User: The target is bacterial phosphoenolpyruvate synthase.

Target sequence: MKLLLKGIPASVGKVSGKARVISLSKESNKLEFGEILVVKITDAQMFVDIMTKAKGLVTDLGGVTSHPAIVSRELGIPCVVATQKATNIIKTGMKIVVDGEKGEVYESD

Starting antibody Fv, numbered sequentially along each chain: VH: EVQLVQSGPELKKPGASVKVSCKASGYNFTRGRMNWVRQAPGQGLEWMGWINTRNGETTYADDFKGRFVFSLDTSVSTAYLQISSLKAEDTAVYYCERRLLGSNWGQGTLVTVSS VL: DIQVTQSPSSLSASVGDRVTITCITSTDKEYVINWYQQKPGKVPKLLISGTSYLQPGVPSRFSGSGSGTDFTLTISSLQPEDVATYYCLQTTKDPQTFGQGTKVEIK

Structure prediction before any mutation:
Amino acid sequence: MKLLLKGIPASVGKVSGKARVISLSKESNKLEFGEILVVKITDAQMFVDIMTKAKGLVTDLGGVTSHPAIVSRELGIPCVVATQKATNIIKTGMKIVVDGEKGEVYESD
Amino acid sequence: EVQLVQSGPELKKPGASVKVSCKASGYNFTRGRMNWVRQAPGQGLEWMGWINTRNGETTYADDFKGRFVFSLDTSVSTAYLQISSLKAEDTAVYYCERRLLGSNWGQGTLVTVSS
Amino acid sequence: DIQVTQSPSSLSASVGDRVTITCITSTDKEYVINWYQQKPGKVPKLLISGTSYLQPGVPSRFSGSGSGTDFTLTISSLQPEDVATYYCLQTTKDPQTFGQGTKVEIK
Repeated sequence: MKLLLKGIPASVGKVSGKARVISLSKESNKLEFGEILVVKITDAQMFVDIMTKAKGLVTDLGGVTSHPAIVSRELGIPCVVATQKATNIIKTGMKIVVDGEKGEVYESD
Repeated sequence: EVQLVQSGPELKKPGASVKVSCKASGYNFTRGRMNWVRQAPGQGLEWMGWINTRNGETTYADDFKGRFVFSLDTSVSTAYLQISSLKAEDTAVYYCERRLLGSNWGQGTLVTVSS
Repeated sequence: DIQVTQSPSSLSASVGDRVTITCITSTDKEYVINWYQQKPGKVPKLLISGTSYLQPGVPSRFSGSGSGTDFTLTISSLQPEDVATYYCLQTTKDPQTFGQGTKVEIK
């Protein structure tokens, strides 16, 4: 596995899956059940329903007190926030590992 | 509409066991955590722990490690709190609570432990 | 375990008064606080999540603020229906911790 990104650990756990990158909250692209959501930031209204489908979350922005961190802990899914560049580096369909303990994201084969 | 409906009040003797149920509706039960909260008569709220409804993983606050056991039956969207070896100080209202930027509470289950 | 100290334990104020309830966490500077209202004989109700996110249907006179270890619930103009006990809860680190509560009454 190749380290792609570091951020702030926001919700504990480790999960692997296909990434889904969403650039705008209104995007018609659908998160498939069990994918890992990759986004700049989440907000309260739109992303809660989307996040229930995700098995992990990676964001460019935020901290341990931010919306994505709070919701990820409430859902019990691994989360890394404040990666700065996740939406630029990760592409939809890429297989990734989210380590919510270490605050690290890896590419897997 | 999210609803959490708990089982009815229980009157028990010391040494007995009780199992409180919390039936969920109006959302995907396997998405999130179910929290349990205790409130003894005239006292404040006490966080007991949670159970992850996706995978059964649990966390207990220190005072609730041992005699208190969280469990699930996902086929009926129900969380359970079992208390064994009941003591008089277990007399309280027990709530289930689900959070997802909001909060939904069960109506509470009074467990009374008396000789 | 994180200690959460809520103050005051009780208060009495007049209708229209500004009321402030504080929660202080014992360590670390990055906590998220939920605020709950419990009216006598009722189940608790979430007023504010994420330190400052007002819940739908909660009157705008309620607000939450704070960062680090110091957190505040404010009622800008106390109303008769606000008679209740208020609890803070830190949710960032397990075990989660309620404050001991603040009983608010009308003079």

Expert: All structures and binding outcomes here are computed predictions, not measurements.

User: For the first trial, is binding increased, decreased or unchanged by light-chain Glu30Leu?

Expert: Predicted binding is greatly decreased. Glu30, in CDR-L1, only grazes target Val64 and Thr65, yet with leucine there is no reliably placed complex. Such light contacts do not explain so large a loss. The starting design remains the reference.

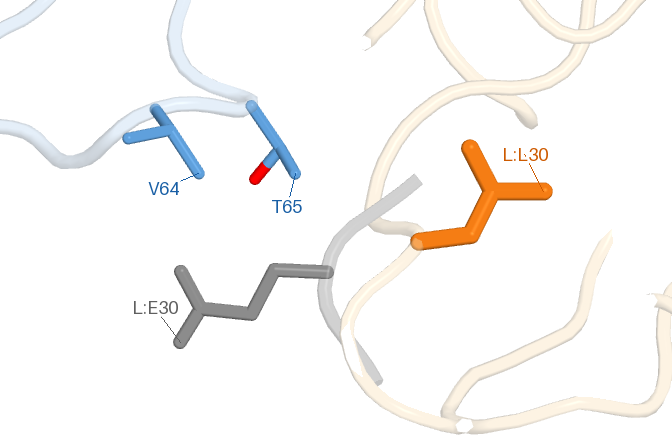
Light-chain Glu30Leu is overlaid on the earlier pose, with the old side chain gray, the new one orange, and target Val64 and Thr65 blue. Each close-up shows one of several predicted models, with close polar atoms joined by dashes; the description keeps to bonds found in a majority of the models.

User: Would heavy-chain Arg33Tyr + light-chain Gly50Pro bind better or worse than the reference?

Expert: Far worse, by prediction. Arg33, in CDR-H1, lies against target Arg73 and hydrogen-bonds to its backbone, while its own backbone bonds to that of target Glu74. Gly50, in CDR-L2, skims target Ile70. The variant has no dependable binding arrangement, and this trial cannot divide the blame between the substitutions.

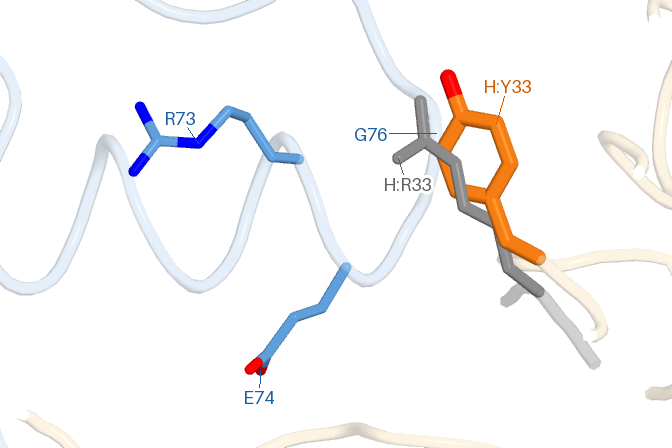
Heavy-chain Arg33Tyr is shown with target Arg73, Glu74 and Gly76.

User: How does heavy-chain Arg31Ile alter recognition of the target?

Expert: Predicted recognition improves. In CDR-H1, arginine rests on target Phe33 and hydrogen-bonds to the backbone of target Thr52, whereas isoleucine sits against target Met51. A compact nonpolar side chain may suit this patch better. The gain comes despite heavy-chain Arg33 and Arg99 losing their contacts with target Glu74. This variant becomes the reference.

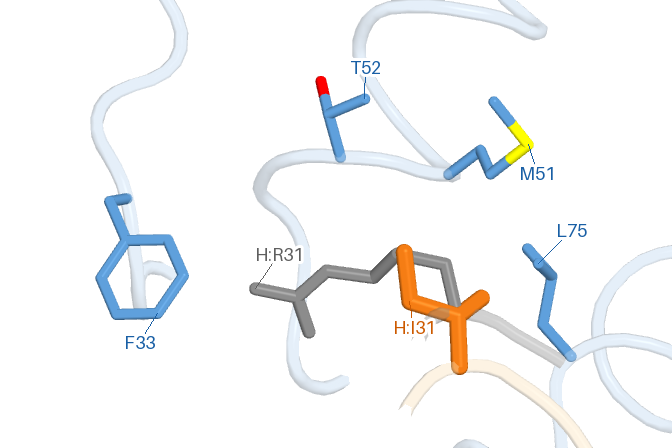
Heavy-chain Arg31Ile is shown with target Phe33, Met51, Thr52 and Leu75.

User: How would you classify the effect of light-chain Thr92Ser?

Expert: Modelled binding is decreased. Thr92, in CDR-L3, presses against target Val64, while serine gives that up and only brushes target Arg73. Serine keeps the hydroxyl but lacks the methyl group, which probably supplies useful nonpolar contact with the valine.

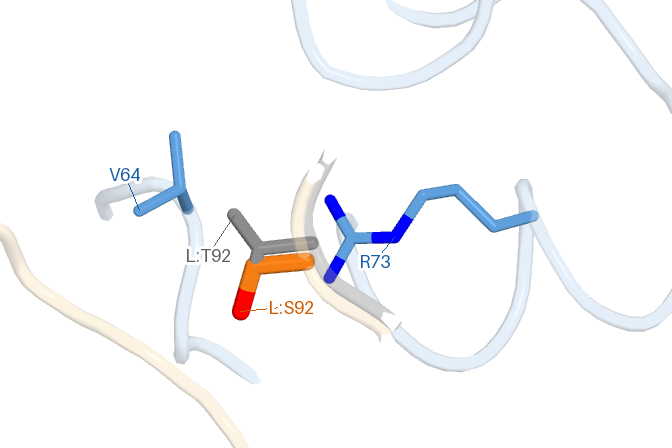
Light-chain Thr92Ser is shown with target Val64 and Arg73.

User: Would light-chain Asp94Pro bind better or worse?

Expert: It is predicted to be far worse than the reference, with no trustworthy placement on the target. Asp94 has no consistent target contact, so the contacts offer no explanation. Proline restricts the backbone and might distort CDR-L3.

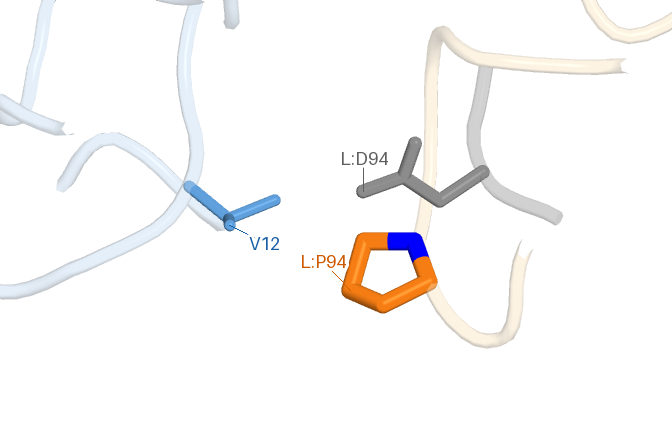
Light-chain Asp94Pro is shown with target Val12.

User: How does heavy-chain Leu100Phe + light-chain Thr92Leu alter recognition?

Expert: Predicted recognition is essentially unchanged. In CDR-H3, Phe100 keeps leucine's contact with target Leu75 but trades target Phe47 for Val48. Light-chain Leu92 still meets target Val64 and also reaches Ala10 and Arg73.

The binder shifts. Heavy-chain Arg54 gains a hydrogen bond to the target Thr52 backbone, the heavy-chain Leu101 backbone bonds to target Glu74, and light-chain Glu30 settles against target Val64. Meanwhile, heavy-chain Gly32 and Asn52 lose their bonds to the target backbone at Leu75 and Gly76. Gains and losses appear to cancel, and neither substitution is kept.

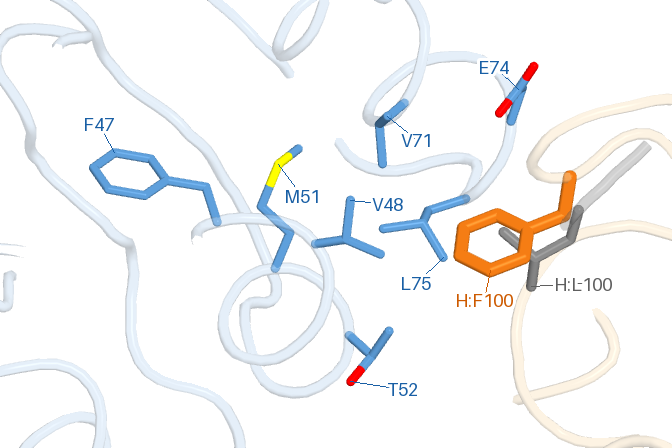
Heavy-chain Leu100Phe is shown with target residues including Phe47, Val48 and Leu75.

User: Is binding increased, decreased or unchanged by light-chain Thr91Ile?

Expert: Computed binding is about unchanged. Threonine in this CDR-L3 position grazes target Arg73, and isoleucine adds only a faint touch on target Ile70. Heavy-chain Arg33 and Arg99 regain their contacts with target Glu74, without evident benefit. Thr91 stays.

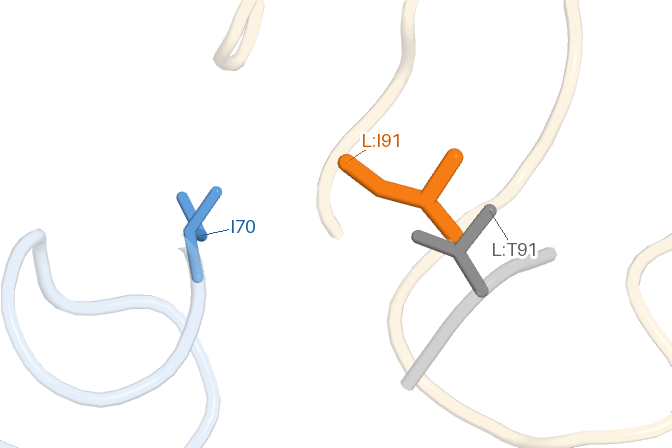
Light-chain Thr91Ile is shown with target Ile70.

User: Would heavy-chain Ile31Trp bind better or worse than the reference?

Expert: Far worse, in the prediction. Isoleucine nestles against target Met51, but tryptophan yields no convincing complex. Since flexible arginine is also accommodated here, the likely problem is the broad, rigid ring.

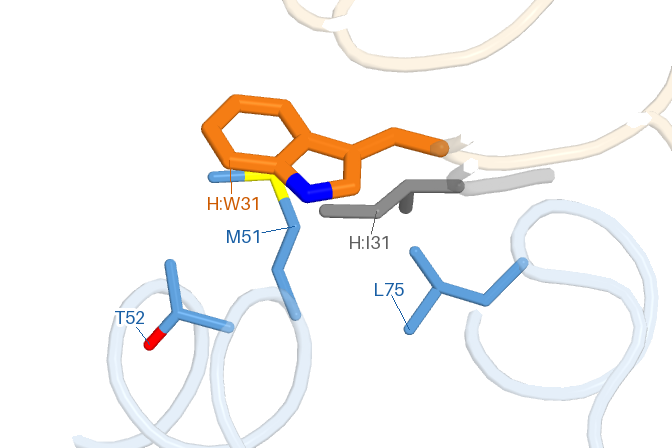
Heavy-chain Ile31Trp is shown with target Met51, Thr52 and Leu75.

User: How does heavy-chain Gly32Tyr + light-chain Tyr31Arg affect recognition?

Expert: Predicted recognition worsens sharply, leaving the binder's position uncertain. In the reference, Gly32 makes a main-chain hydrogen bond with the target Leu75 backbone, and light-chain Tyr31 just reaches target Thr65. Replacing glycine with a ring could obstruct that close backbone approach, though neither substitution is isolated.

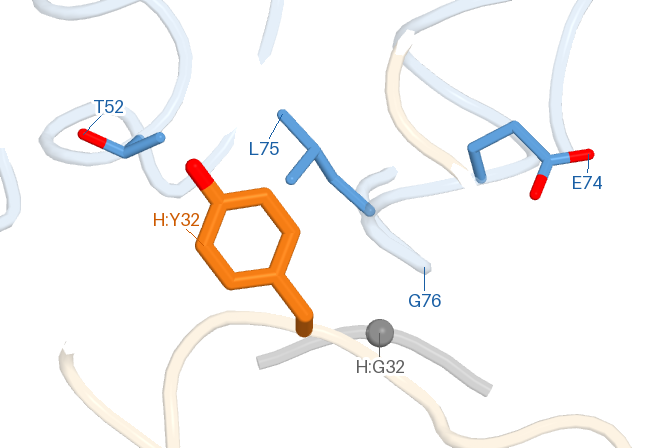
Heavy-chain Gly32Tyr is shown with target Thr52, Glu74, Leu75 and Gly76.

User: How would you classify the effect of heavy-chain Leu101Glu?

Expert: Predicted binding is roughly unchanged. Leu101, in CDR-H3, leans on target Phe47. Glutamate instead lies against target Val48, with its negative charge near target Asp49. The potential repulsion carries no clear cost, but nothing is gained, so leucine stays.

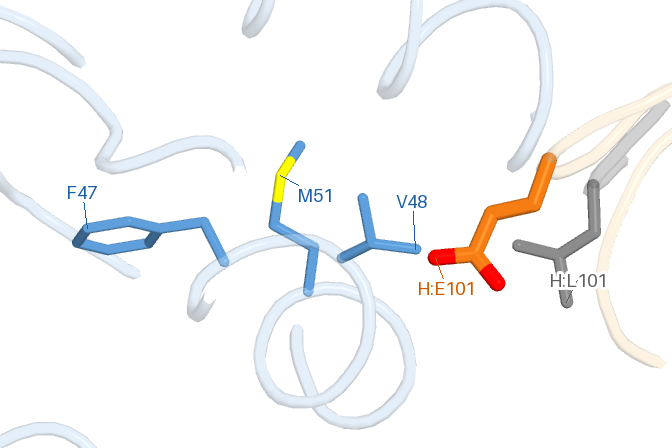
Heavy-chain Leu101Glu is shown with target Phe47, Val48 and Met51.

User: Would heavy-chain Asn52Tyr bind better or worse?

Expert: Far worse than the reference, as modelled. Asn52, in CDR-H2, hydrogen-bonds to the backbone of target Gly76, and with tyrosine no reliable pose emerges. A short amide probably fits against this target loop where a large ring cannot.

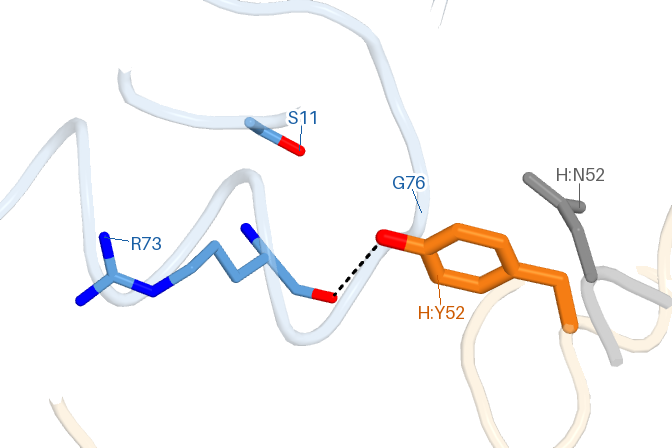
Heavy-chain Asn52Tyr is shown with target Ser11, Arg73 and Gly76.

User: How does heavy-chain Leu101Arg alter recognition?

Expert: Modelled recognition is about the same. Arginine exchanges leucine's contact with target Phe47 for Val48 and forms a salt bridge with target Asp49. Opposite charges thus fare alike here, perhaps because water screens them. The reference keeps leucine.

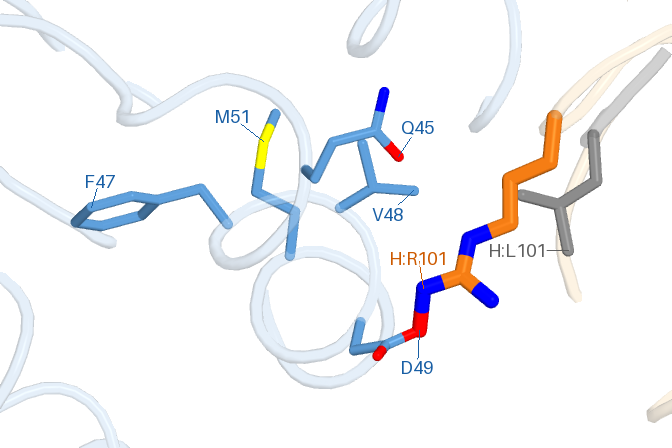
Heavy-chain Leu101Arg is shown with target residues including Phe47, Val48 and Asp49.

User: Is binding increased, decreased or unchanged by light-chain Tyr53Asn + Lys93Tyr?

Expert: Predicted binding is greatly increased. Position 53, in CDR-L2, has no persistent target contact with either residue. Lys93, in CDR-L3, has none either, and Tyr93 merely brushes target Val64. These contacts do not account for the gain, and neither substitution can be credited alone. Both enter the new reference, alongside heavy-chain Ile31.

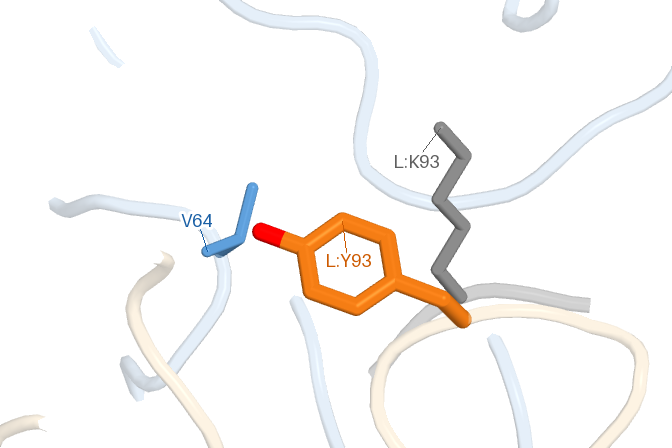
Light-chain Lys93Tyr is shown with target Val64.

User: Would light-chain Tyr31Met + Val32Arg bind better or worse than this reference?

Expert: Worse, by prediction. Methionine skims target Thr65 just as tyrosine does. Val32 fits against target Thr65 and Ile70, whereas arginine contacts and hydrogen-bonds to Thr65 but leaves Ile70. Light-chain Glu30 also gains packing and a hydrogen bond with target Thr65, and light-chain Tyr93 closes onto target Val64. Losing the nonpolar Ile70 contact may outweigh these additions, although the methionine could also contribute.

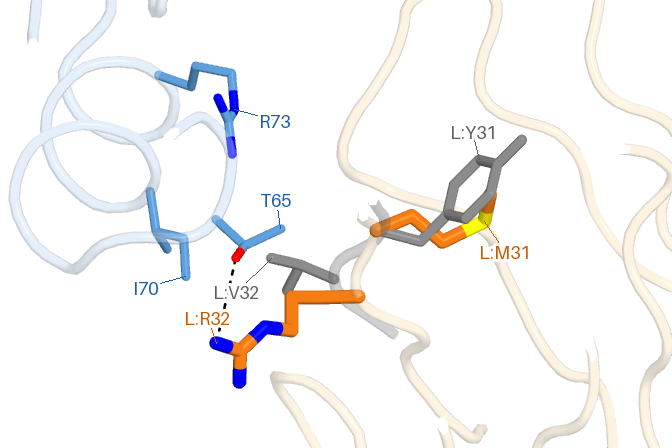
Light-chain Tyr31Met + Val32Arg is shown with target Thr65, Ile70 and Arg73.

User: How does heavy-chain Arg33Tyr alone alter recognition?

Expert: Predicted recognition worsens greatly. Arginine hydrogen-bonds to the target Arg73 backbone and lies along target Arg73 and Gly76, while tyrosine gives no credible docked structure. This substitution is therefore damaging by itself, plausibly because a rigid ring cannot reproduce arginine's reach and bonding geometry.

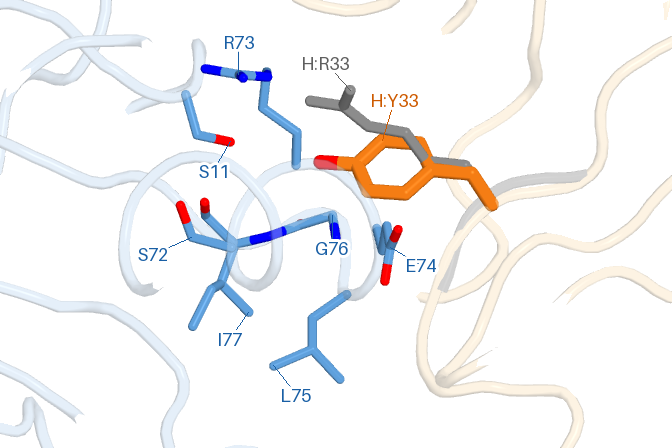
Heavy-chain Arg33Tyr is overlaid on the earlier pose, with target residues including Arg73, Glu74, Leu75 and Gly76.

User: How would you classify the effect of light-chain Tyr93His?

Expert: Computed binding is effectively unchanged. Tyrosine's glancing contact with target Val64 disappears, and histidine finds no lasting partner. This suggests that the earlier gain does not require tyrosine specifically, though Tyr93 is retained.

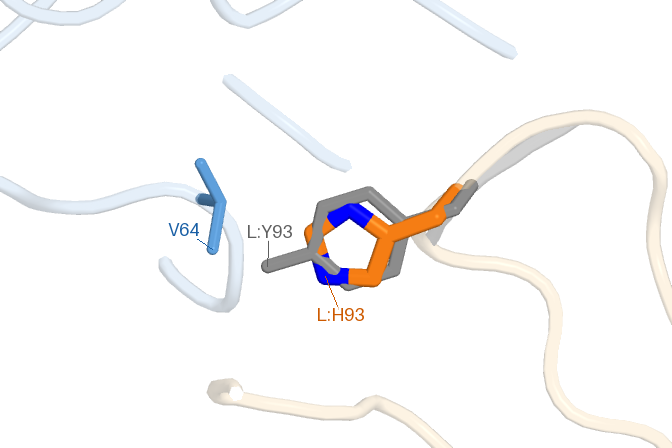
Light-chain Tyr93His is shown with target Val64.

User: Would heavy-chain Leu101Asn + light-chain Thr92Ser bind better or worse?

Expert: It is expected to bind worse than the reference. Leu101 here rests on target Phe47 and Val48, while asparagine only grazes target Val48 and Glu74. Serine reduces Thr92's packing against target Val64 to faint contact with Val64 and Arg73. Serine is the likelier cause, since it is harmful alone in an earlier trial and position 101 tolerates other polar residues, but asparagine may contribute.

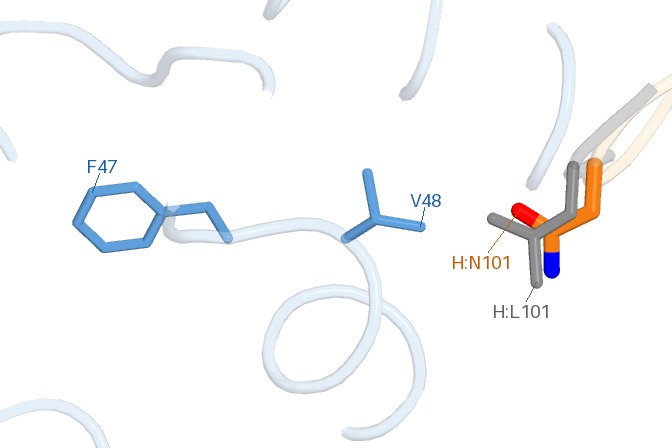
Heavy-chain Leu101Asn is shown with target Phe47 and Val48.

User: How does light-chain Thr91Ile alter recognition in the current reference?

Expert: Predicted recognition is again about unchanged. Both threonine and isoleucine make only marginal contact with target Arg73, so the added nonpolar surface seems to find little to engage. Thr91 stays.

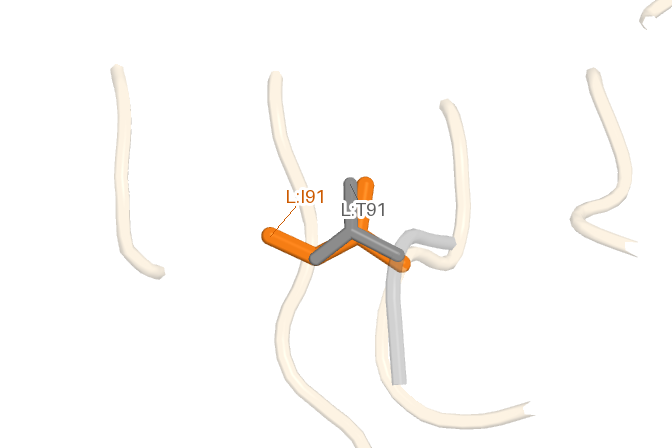
Light-chain Thr91Ile is shown with no target residue near enough to draw.

User: Which design is best overall?

Expert: The best carries heavy-chain Arg31Ile and light-chain Tyr53Asn + Lys93Tyr. It is predicted to bind far better than the starting design, and its interface is modelled with confidence.

Final sequence: VH: EVQLVQSGPELKKPGASVKVSCKASGYNFTIGRMNWVRQAPGQGLEWMGWINTRNGETTYADDFKGRFVFSLDTSVSTAYLQISSLKAEDTAVYYCERRLLGSNWGQGTLVTVSS VL: DIQVTQSPSSLSASVGDRVTITCITSTDKEYVINWYQQKPGKVPKLLISGTSNLQPGVPSRFSGSGSGTDFTLTISSLQPEDVATYYCLQTTYDPQTFGQGTKVEIK

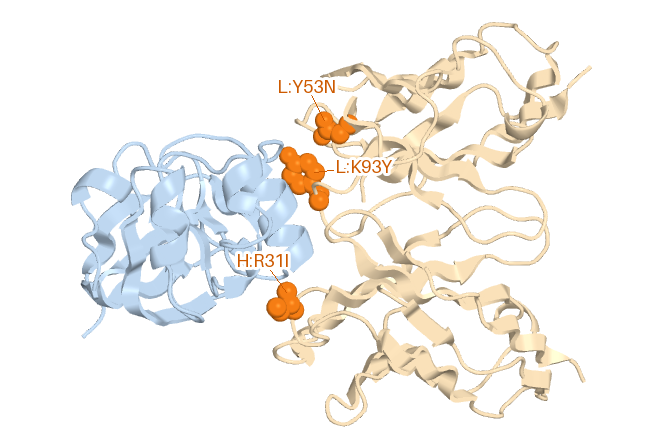
The whole final complex is shown with the target pale blue, the binder pale orange, and side chains that differ from the start as orange spheres.

User: What does this target want from a binder?

Expert: The predictions favor hydrogen bonds to the target backbone from Arg73 to Gly76, where a helix gives way to a loop. Heavy-chain Gly32 bonds to target Leu75, heavy-chain Arg33 to target Arg73, and heavy-chain Asn52 and Arg54 to target Gly76. This appears to call for glycine at 32, a long hydrogen-bond donor at 33 and a small polar side chain at 52.

Around that core, they favor modestly sized nonpolar groups at heavy-chain Ile31, against target Met51 or, in the final model, Thr52; light-chain Val32, against target Thr65 and Ile70; and light-chain Thr92, against target Val64. Heavy-chain Trp50, Arg99 and Leu100 add packing with target Val12, Glu74 and Leu75 respectively, though none is varied alone. Light-chain Asn53 and Tyr93 are favored together for unclear reasons, with histidine comparable at 93. Heavy-chain 101 accepts either charge, and light-chain 91 accepts isoleucine.

The predictions disfavor large aromatic residues at heavy-chain 31, 33 and 52, along with light-chain Leu30, Ser92 and Pro94. Heavy-chain Tyr32 and light-chain Arg32 are suspect on paired evidence only. An added hydrogen bond or salt bridge outside the core does not necessarily improve predicted binding.